Q: The target is a MoaD/ThiS family protein from Sedimentibacter.

Target sequence: MITIKLNLTLIYIVGKKVIELDVKCPVSLHELISKVGLTQSEIGMIIKNGRWAPMDCIVEENDVIQLFPHLEGG

Starting nanobody, numbered sequentially along the chain: DVQLVESGGGLVQAGGSLGLSCAASGTIYGIIEMGWYRQAPGKQREMVATSDLLGLDYYADSAKGRFTISRDNAKNTVYLQMNSLKPEDTAVYYCNYEVMKPGPRLEDYWGQGTQVTVSS

The two are predicted to dock like this:
């Protein structure tokens, strides 16, 4: 189970604040982004398990991924 | 070290109202979100309402139309107005501040909780 939390304006793009995904891990973040209805251009920052992570990071079982828009309002 | 202090909990009849408040014991920089969560006996803690630094509010389905989150940024205080209370709203209510720290990293601050009991 992977948990994705949408922050700030991303909530309105996706329509949900929290999404739980039951997918085979390891998995790339790129793949998860498309599953939640986002494009890379909409994401300004990624926090994985409380710490910054790059867009090309690998996500493991039970990871909590928080996505933020670009801070200039996006 | 910052502590969050909830107040406003208590016993109320079904259909009644309660207002909760949560204040920080000192100045906190980097708050991105304030929120209310609750935990009933035998259940997992669940989100009730959140309000972010842009003023965007989010409500769980169980709270929509009955609860209102608000905040006073000058006092770093978050409120939850609960109307039309039902026995199933009985729970310990916790406030949460989510704070962005250098790195960057996220850090959660939790209050000790305040009991809300709704009698039928």
């Amino acid at each position: 189970m992977i948990t994705i939390k949408l922050n700030l304006t991303l909530i309105y793009i996706v329509g949900k604040k929290v999404i739980e995904l039951d997918v085979k891990c390891p998995v790339s973040l790129h793949e998860l982004i498309s599953k939640v209805g986002l494009t890379q251009s909409e994401i300004g920052m990624i926090i994985k398990n409380g710490r910054w992570a790059p867009m090309d990071c690998i996500v493991e079982e039970n990871d909590v991924i928080q996505l933020f828009p670009h801070l200039e309002g996006g | 070290d910052v502590q969050l202090v909830e107040s406003g909990g208590g016993l109320v009849q079904a259909g009644g109202s309660l207002g909760l408040s949560c204040a920080a014991s000192g100045t906190i920089y980097g708050i991105i979100e304030m929120g209310w969560y609750r935990q009933a006996p035998g259940k997992q803690r669940e989100m009730v309402a959140t309000s972010d630094l842009l003023g965007l509010d989010y409500y769980a389905d169980s709270a929509k139309g009955r609860f209102t989150i608000s905040r006073d940024n000058a006092k770093n205080t978050v409120y939850l107005q609960m109307n039309s209370l039902k026995p199933e709203d009985t729970a310990v209510y916790y406030c949460n501040y989510e704070v962005m720290k250098p790195g960057p990293r996220l850090e959660d601050y939790w209050g000790q909780g305040t009991q809300v009991t709704v009698s039928s």

A: All structures and binding effects here are computational predictions, with no experimental measurements behind them.

Q: What do Y58I and L106H do to the nanobody?

A: They are predicted to impair binding. In the starting design, Y58 in CDR2 rests against target K17, while L106 in CDR3 sits among target I47, Q66 and F68 and forms a backbone hydrogen bond with target G50. The variant cannot be placed reliably, but a polar histidine may suit that largely greasy patch poorly.

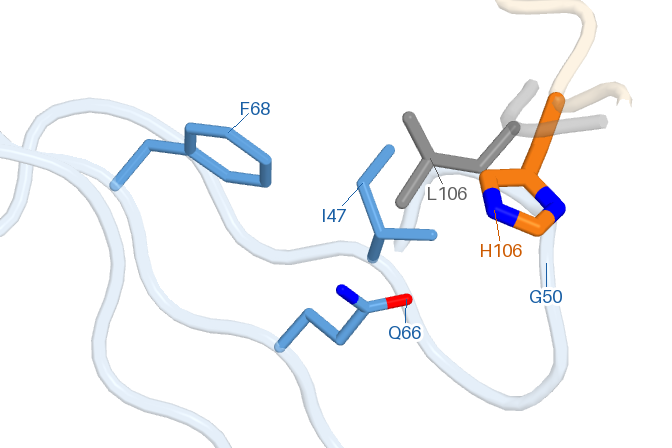
L106H, laid onto the earlier design's pose, near target I47, G50, Q66 and F68, with the old side chain gray, the new one orange and target residues blue. Only one of the repeated predictions is pictured each time, with dashes for its possible hydrogen bonds; the text goes by what most predictions agree on, which may be fewer bonds.

Q: What about D52L with M100I?

A: The predicted loss is large. The binder's D52 in CDR2 lies against target L8, and M100 in CDR3 covers target M45 and F68. No dependable pose emerges, though a shorter, branched isoleucine might struggle to span what methionine does.

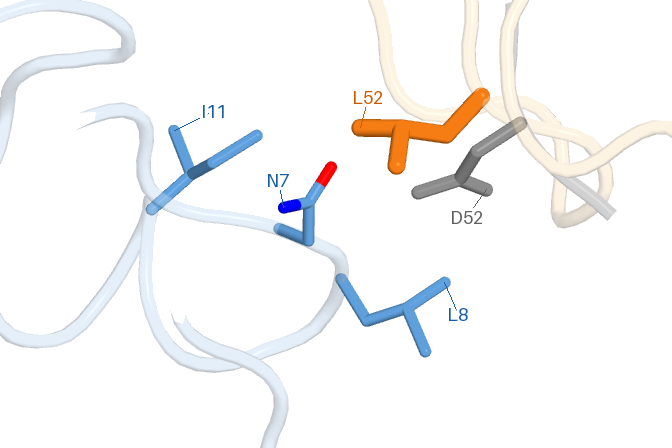
D52L beside target N7, L8 and I11.

Q: And D52A with R105N?

A: This pair is predicted to diminish binding. Alanine trims the side chain that meets target L8, and asparagine replaces a CDR3 arginine that only grazes target G50 and R51. The new arrangement is uncertain, so neither substitution can be singled out.

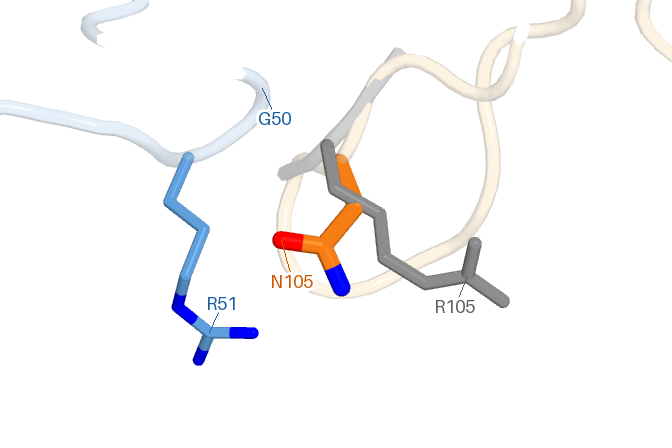
R105N near target G50 and R51.

Q: How do E33D and L106I fare?

A: The predicted effect is negative. E33 in CDR1 forms salt bridges with target K5 and K17; aspartate keeps the charge but may lack the reach. Isoleucine branches closer to the backbone than L106 and could fit differently against target I47 and F68. Both ideas are inferences, since the pose is unresolved.

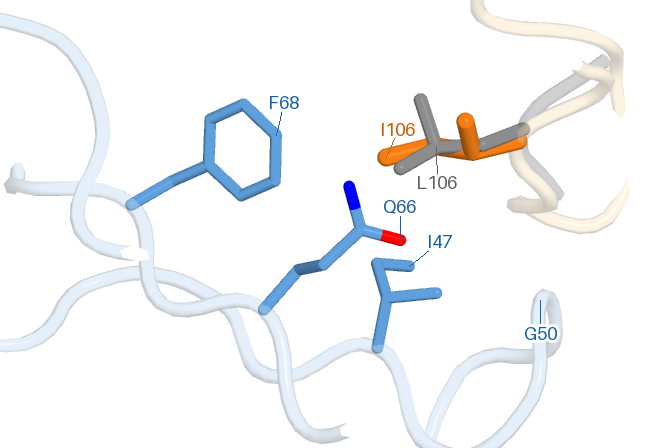
L106I with target I47, G50, Q66 and F68.

Q: What happens with I32L and E33K?

A: They are predicted to be very harmful, and the starting design remains the current lead. I32 in CDR1 leans on target F68, and leucine reshapes that side chain. No trustworthy pose results, but putting a positive charge where E33 pairs with the target's lysines would plausibly cause repulsion.

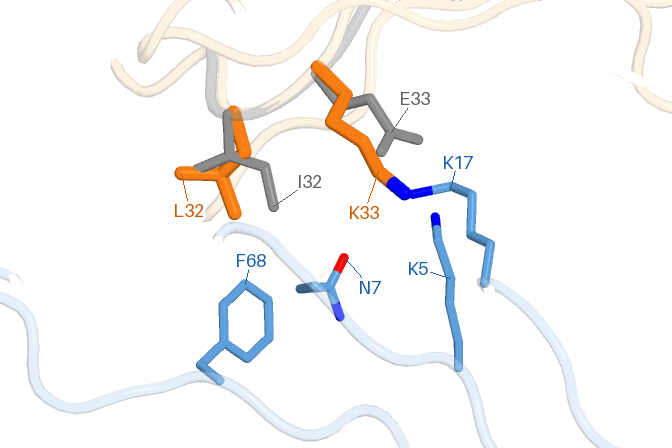
I32L and E33K, laid onto the earlier design's pose, near target K5, N7, K17 and F68.

Q: What comes of Y58W with R105S?

A: They are predicted to improve binding, and this variant becomes the current lead. W58 rests on target K17 as tyrosine did, and S105 only brushes target G50 and R51, like the arginine before it. The unchanged partners leave the gain unexplained. A broader ring may cover the lysine's hydrocarbon stem better, or removing a positive charge near R51 may help.

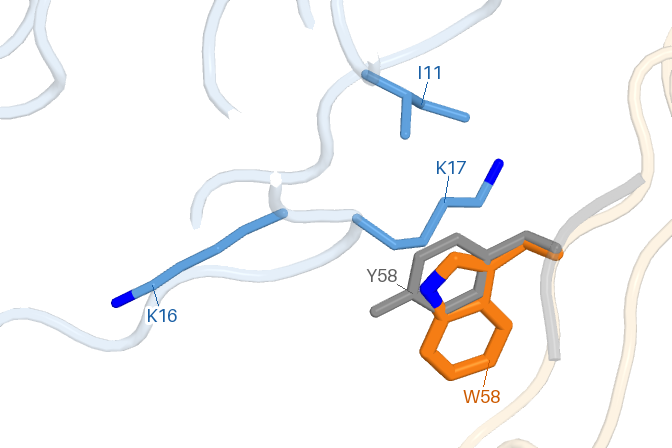
Y58W near target I11, K16 and K17.

Q: On that background, what do T50D and D52Q do?

A: Binding is predicted to diminish sharply. The binder's T50 in CDR2 sits at the fringe of target K17, and D52 meets target L8. An aspartate near a lysine might seem attractive, but the variant has no credible pose to show such a pairing.

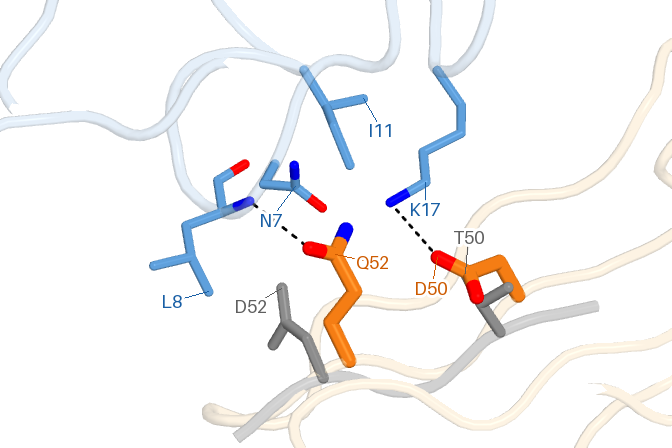
D52Q and T50D near target N7, L8, I11 and K17.

Q: How about E98Q and P104E, both in CDR3?

A: The result is a predicted loss. E98 forms a salt bridge with target K5 and a hydrogen bond with target Q66; Q98 hydrogen-bonds to both but gives up the charge pairing. E104 retains proline's contacts with target M45 and W52, including the backbone hydrogen bond to W52, and adds a hydrogen bond to that residue. The addition apparently cannot offset the missing salt bridge, the loss of proline's rigidity, or both.

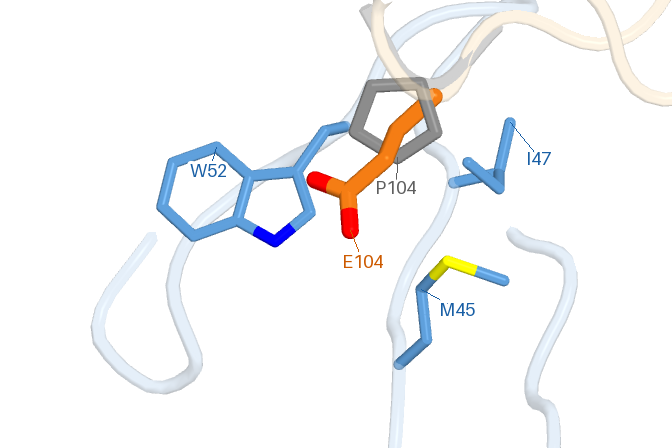
P104E beside target M45, I47 and W52.

Q: What is the effect of E33P with L106M?

A: It is predicted to be strongly negative. Proline removes the charge that engages target K5 and K17 and may distort the backbone, while methionine puts a more flexible chain against target I47, Q66 and F68. The model settles on no clear pose, so the blame cannot be divided.

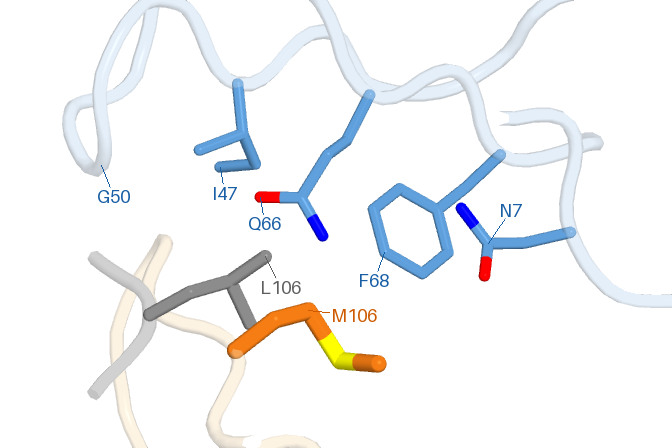
L106M near target N7, I47, G50, Q66 and F68.

Q: And L53F with L56I, in CDR2?

A: These are predicted to boost binding, and both are carried forward into the current lead. F53 lies against target L8, as leucine did. L56 contacts target T9 and Y12 in the previous lead, and I56 keeps those while also reaching L8. Fuller hydrophobic coverage of L8 is a plausible reason, though neither substitution is tested alone.

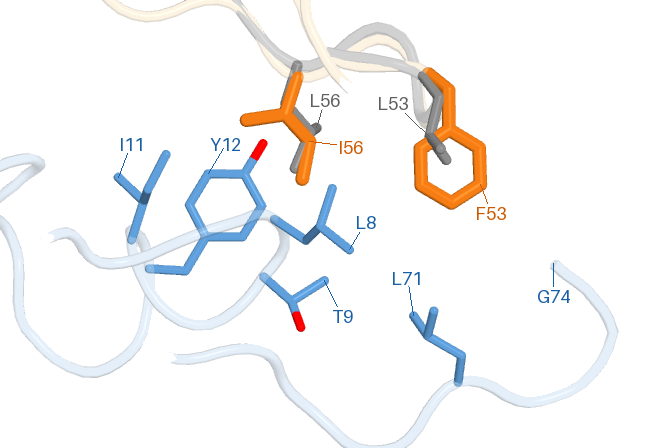
L56I and L53F with target L8, T9, I11, Y12 and L71.

Q: What do E33V and I56F bring?

A: They bring a large predicted loss. Valine cannot form E33's salt bridges with target K5 and K17, and phenylalanine may be too bulky where I56 nestles against target L8, T9 and Y12. Its placement is too uncertain to confirm crowding.

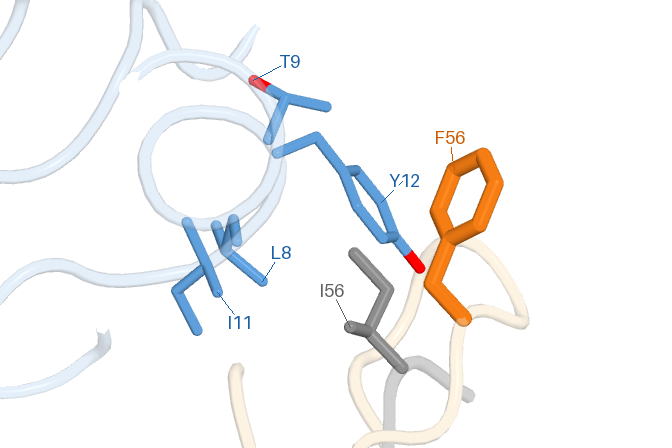
I56F near target L8, T9, I11 and Y12.

Q: How does D52Q do when paired with S105V?

A: The pair is predicted to impair binding severely. The binder's Q52 keeps the contact with target L8, presses against target N7, and hydrogen-bonds to N7 and the L8 backbone. V105, like serine, hardly meets target G50 and R51. Elsewhere, however, M100 loses target M45 and L106 loses target F68, suggesting that the local gains come with a shift that loosens CDR3.

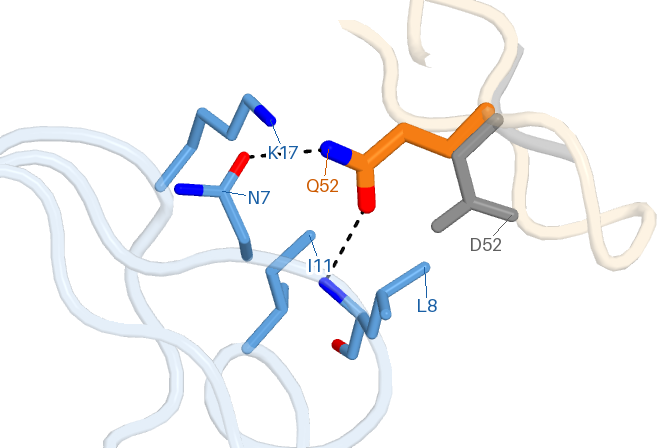
D52Q beside target N7, L8, I11 and K17.

Q: What about D52E and E98L?

A: They are predicted to be highly harmful. Glutamate lengthens the side chain beside target L8 while keeping its charge. Leucine can supply neither E98's salt bridge to target K5 nor its hydrogen bond to target Q66. That is a likely cost, although no reliable structure is available to check it.

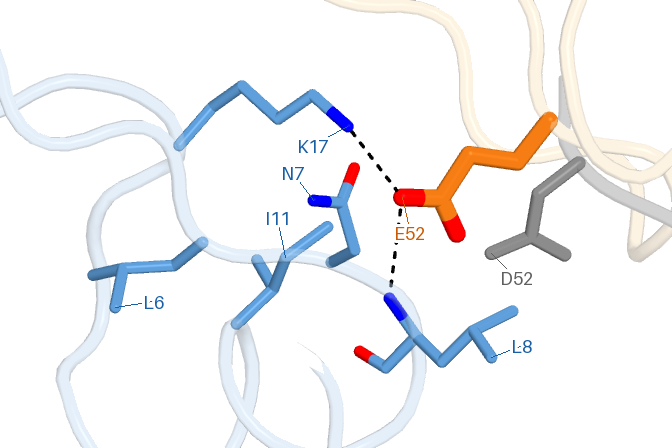
D52E near target L6, N7, L8, I11 and K17.

Q: What follows from P104V with L106F?

A: The predicted effect is strongly negative. V104 still touches target W52 but loses proline's contact with target M45 and the backbone hydrogen bond to W52. F106 keeps all of leucine's partners, while E98 loses its hydrogen bond to target Q66. Either removing proline or adding the larger ring could be pushing CDR3 out of position.

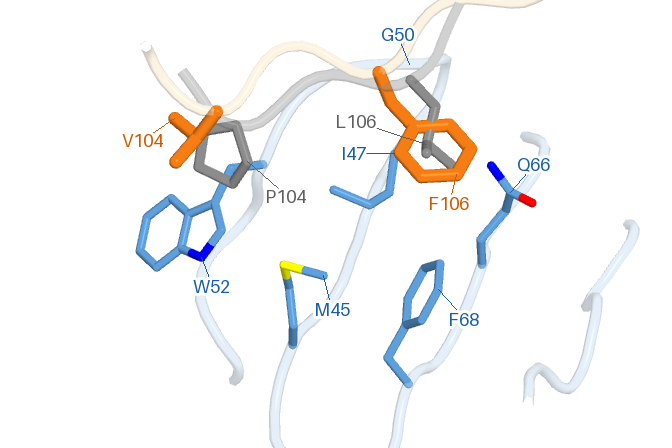
L106F and P104V with target M45, I47, G50, W52, Q66 and F68.

Q: And T50K with E98D?

A: The predicted loss is substantial. Lysine at binder position 50 puts a positive charge near target K17, and aspartate may be too short to reach target K5 and Q66 as E98 does. With the pose in doubt, these remain conjectures.

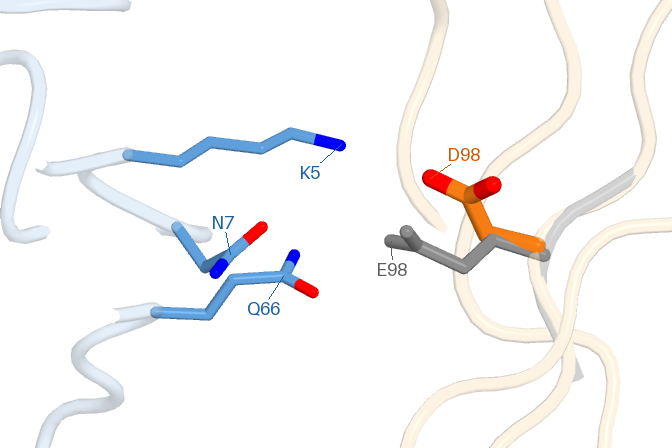
E98D, laid onto the earlier design's pose, near target K5, N7 and Q66.

Q: How do D52T and L54A fare?

A: They are predicted to diminish binding greatly. The binder's T52 still contacts target L8, but A54 in CDR2 scarcely reaches it, whereas leucine sits against it. L106 also loses contact with target Q66. Thinner coverage of L8 may contribute, as may the loss of the aspartate.

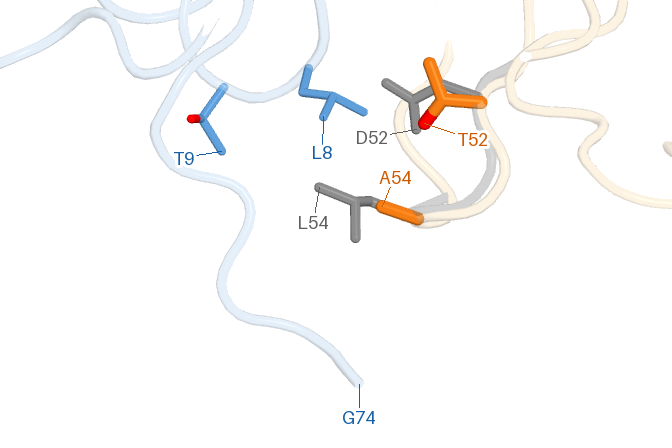
L54A and D52T near target L8, T9 and G74.

Q: Which design is best overall?

A: It is the one carrying L53F, L56I, Y58W and R105S. It shows a large predicted gain over the start, with moderate confidence in the modelled interface.

Final sequence: DVQLVESGGGLVQAGGSLGLSCAASGTIYGIIEMGWYRQAPGKQREMVATSDFLGIDWYADSAKGRFTISRDNAKNTVYLQMNSLKPEDTAVYYCNYEVMKPGPSLEDYWGQGTQVTVSS

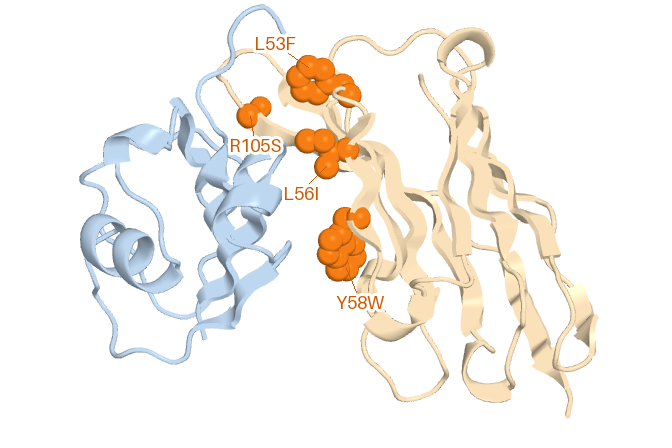
The whole final complex, with the target pale blue, the binder pale orange and the side chains that differ from the start as orange spheres.

Q: What does this target want from a binder?

A: The predictions favor glutamates at binder positions 33 and 98, facing target K5 and K17 and target K5 and Q66, respectively. Every variant that shortens, neutralizes or reverses either shows a predicted loss.

They also favor hydrophobic coverage of the target's L8, T9 and Y12 patch by F53, L54 and I56, with W58 and framework M47 against target K17. Binder D52 is best retained beside L8, as no variant replacing it improves. On the target's M45, I47, W52 and F68 surface, the preferred set is I32, M100, P104 and L106, with the backbone hydrogen bonds to target W52 and G50 intact. Position 105 is peripheral and accepts serine.

Because the substitutions come in pairs, individual preferences are inferred. The pattern argues against positive charge near the target's lysines, trimming L54, enlarging I56, and gaining hydrogen bonds at the expense of a salt bridge or CDR3 packing.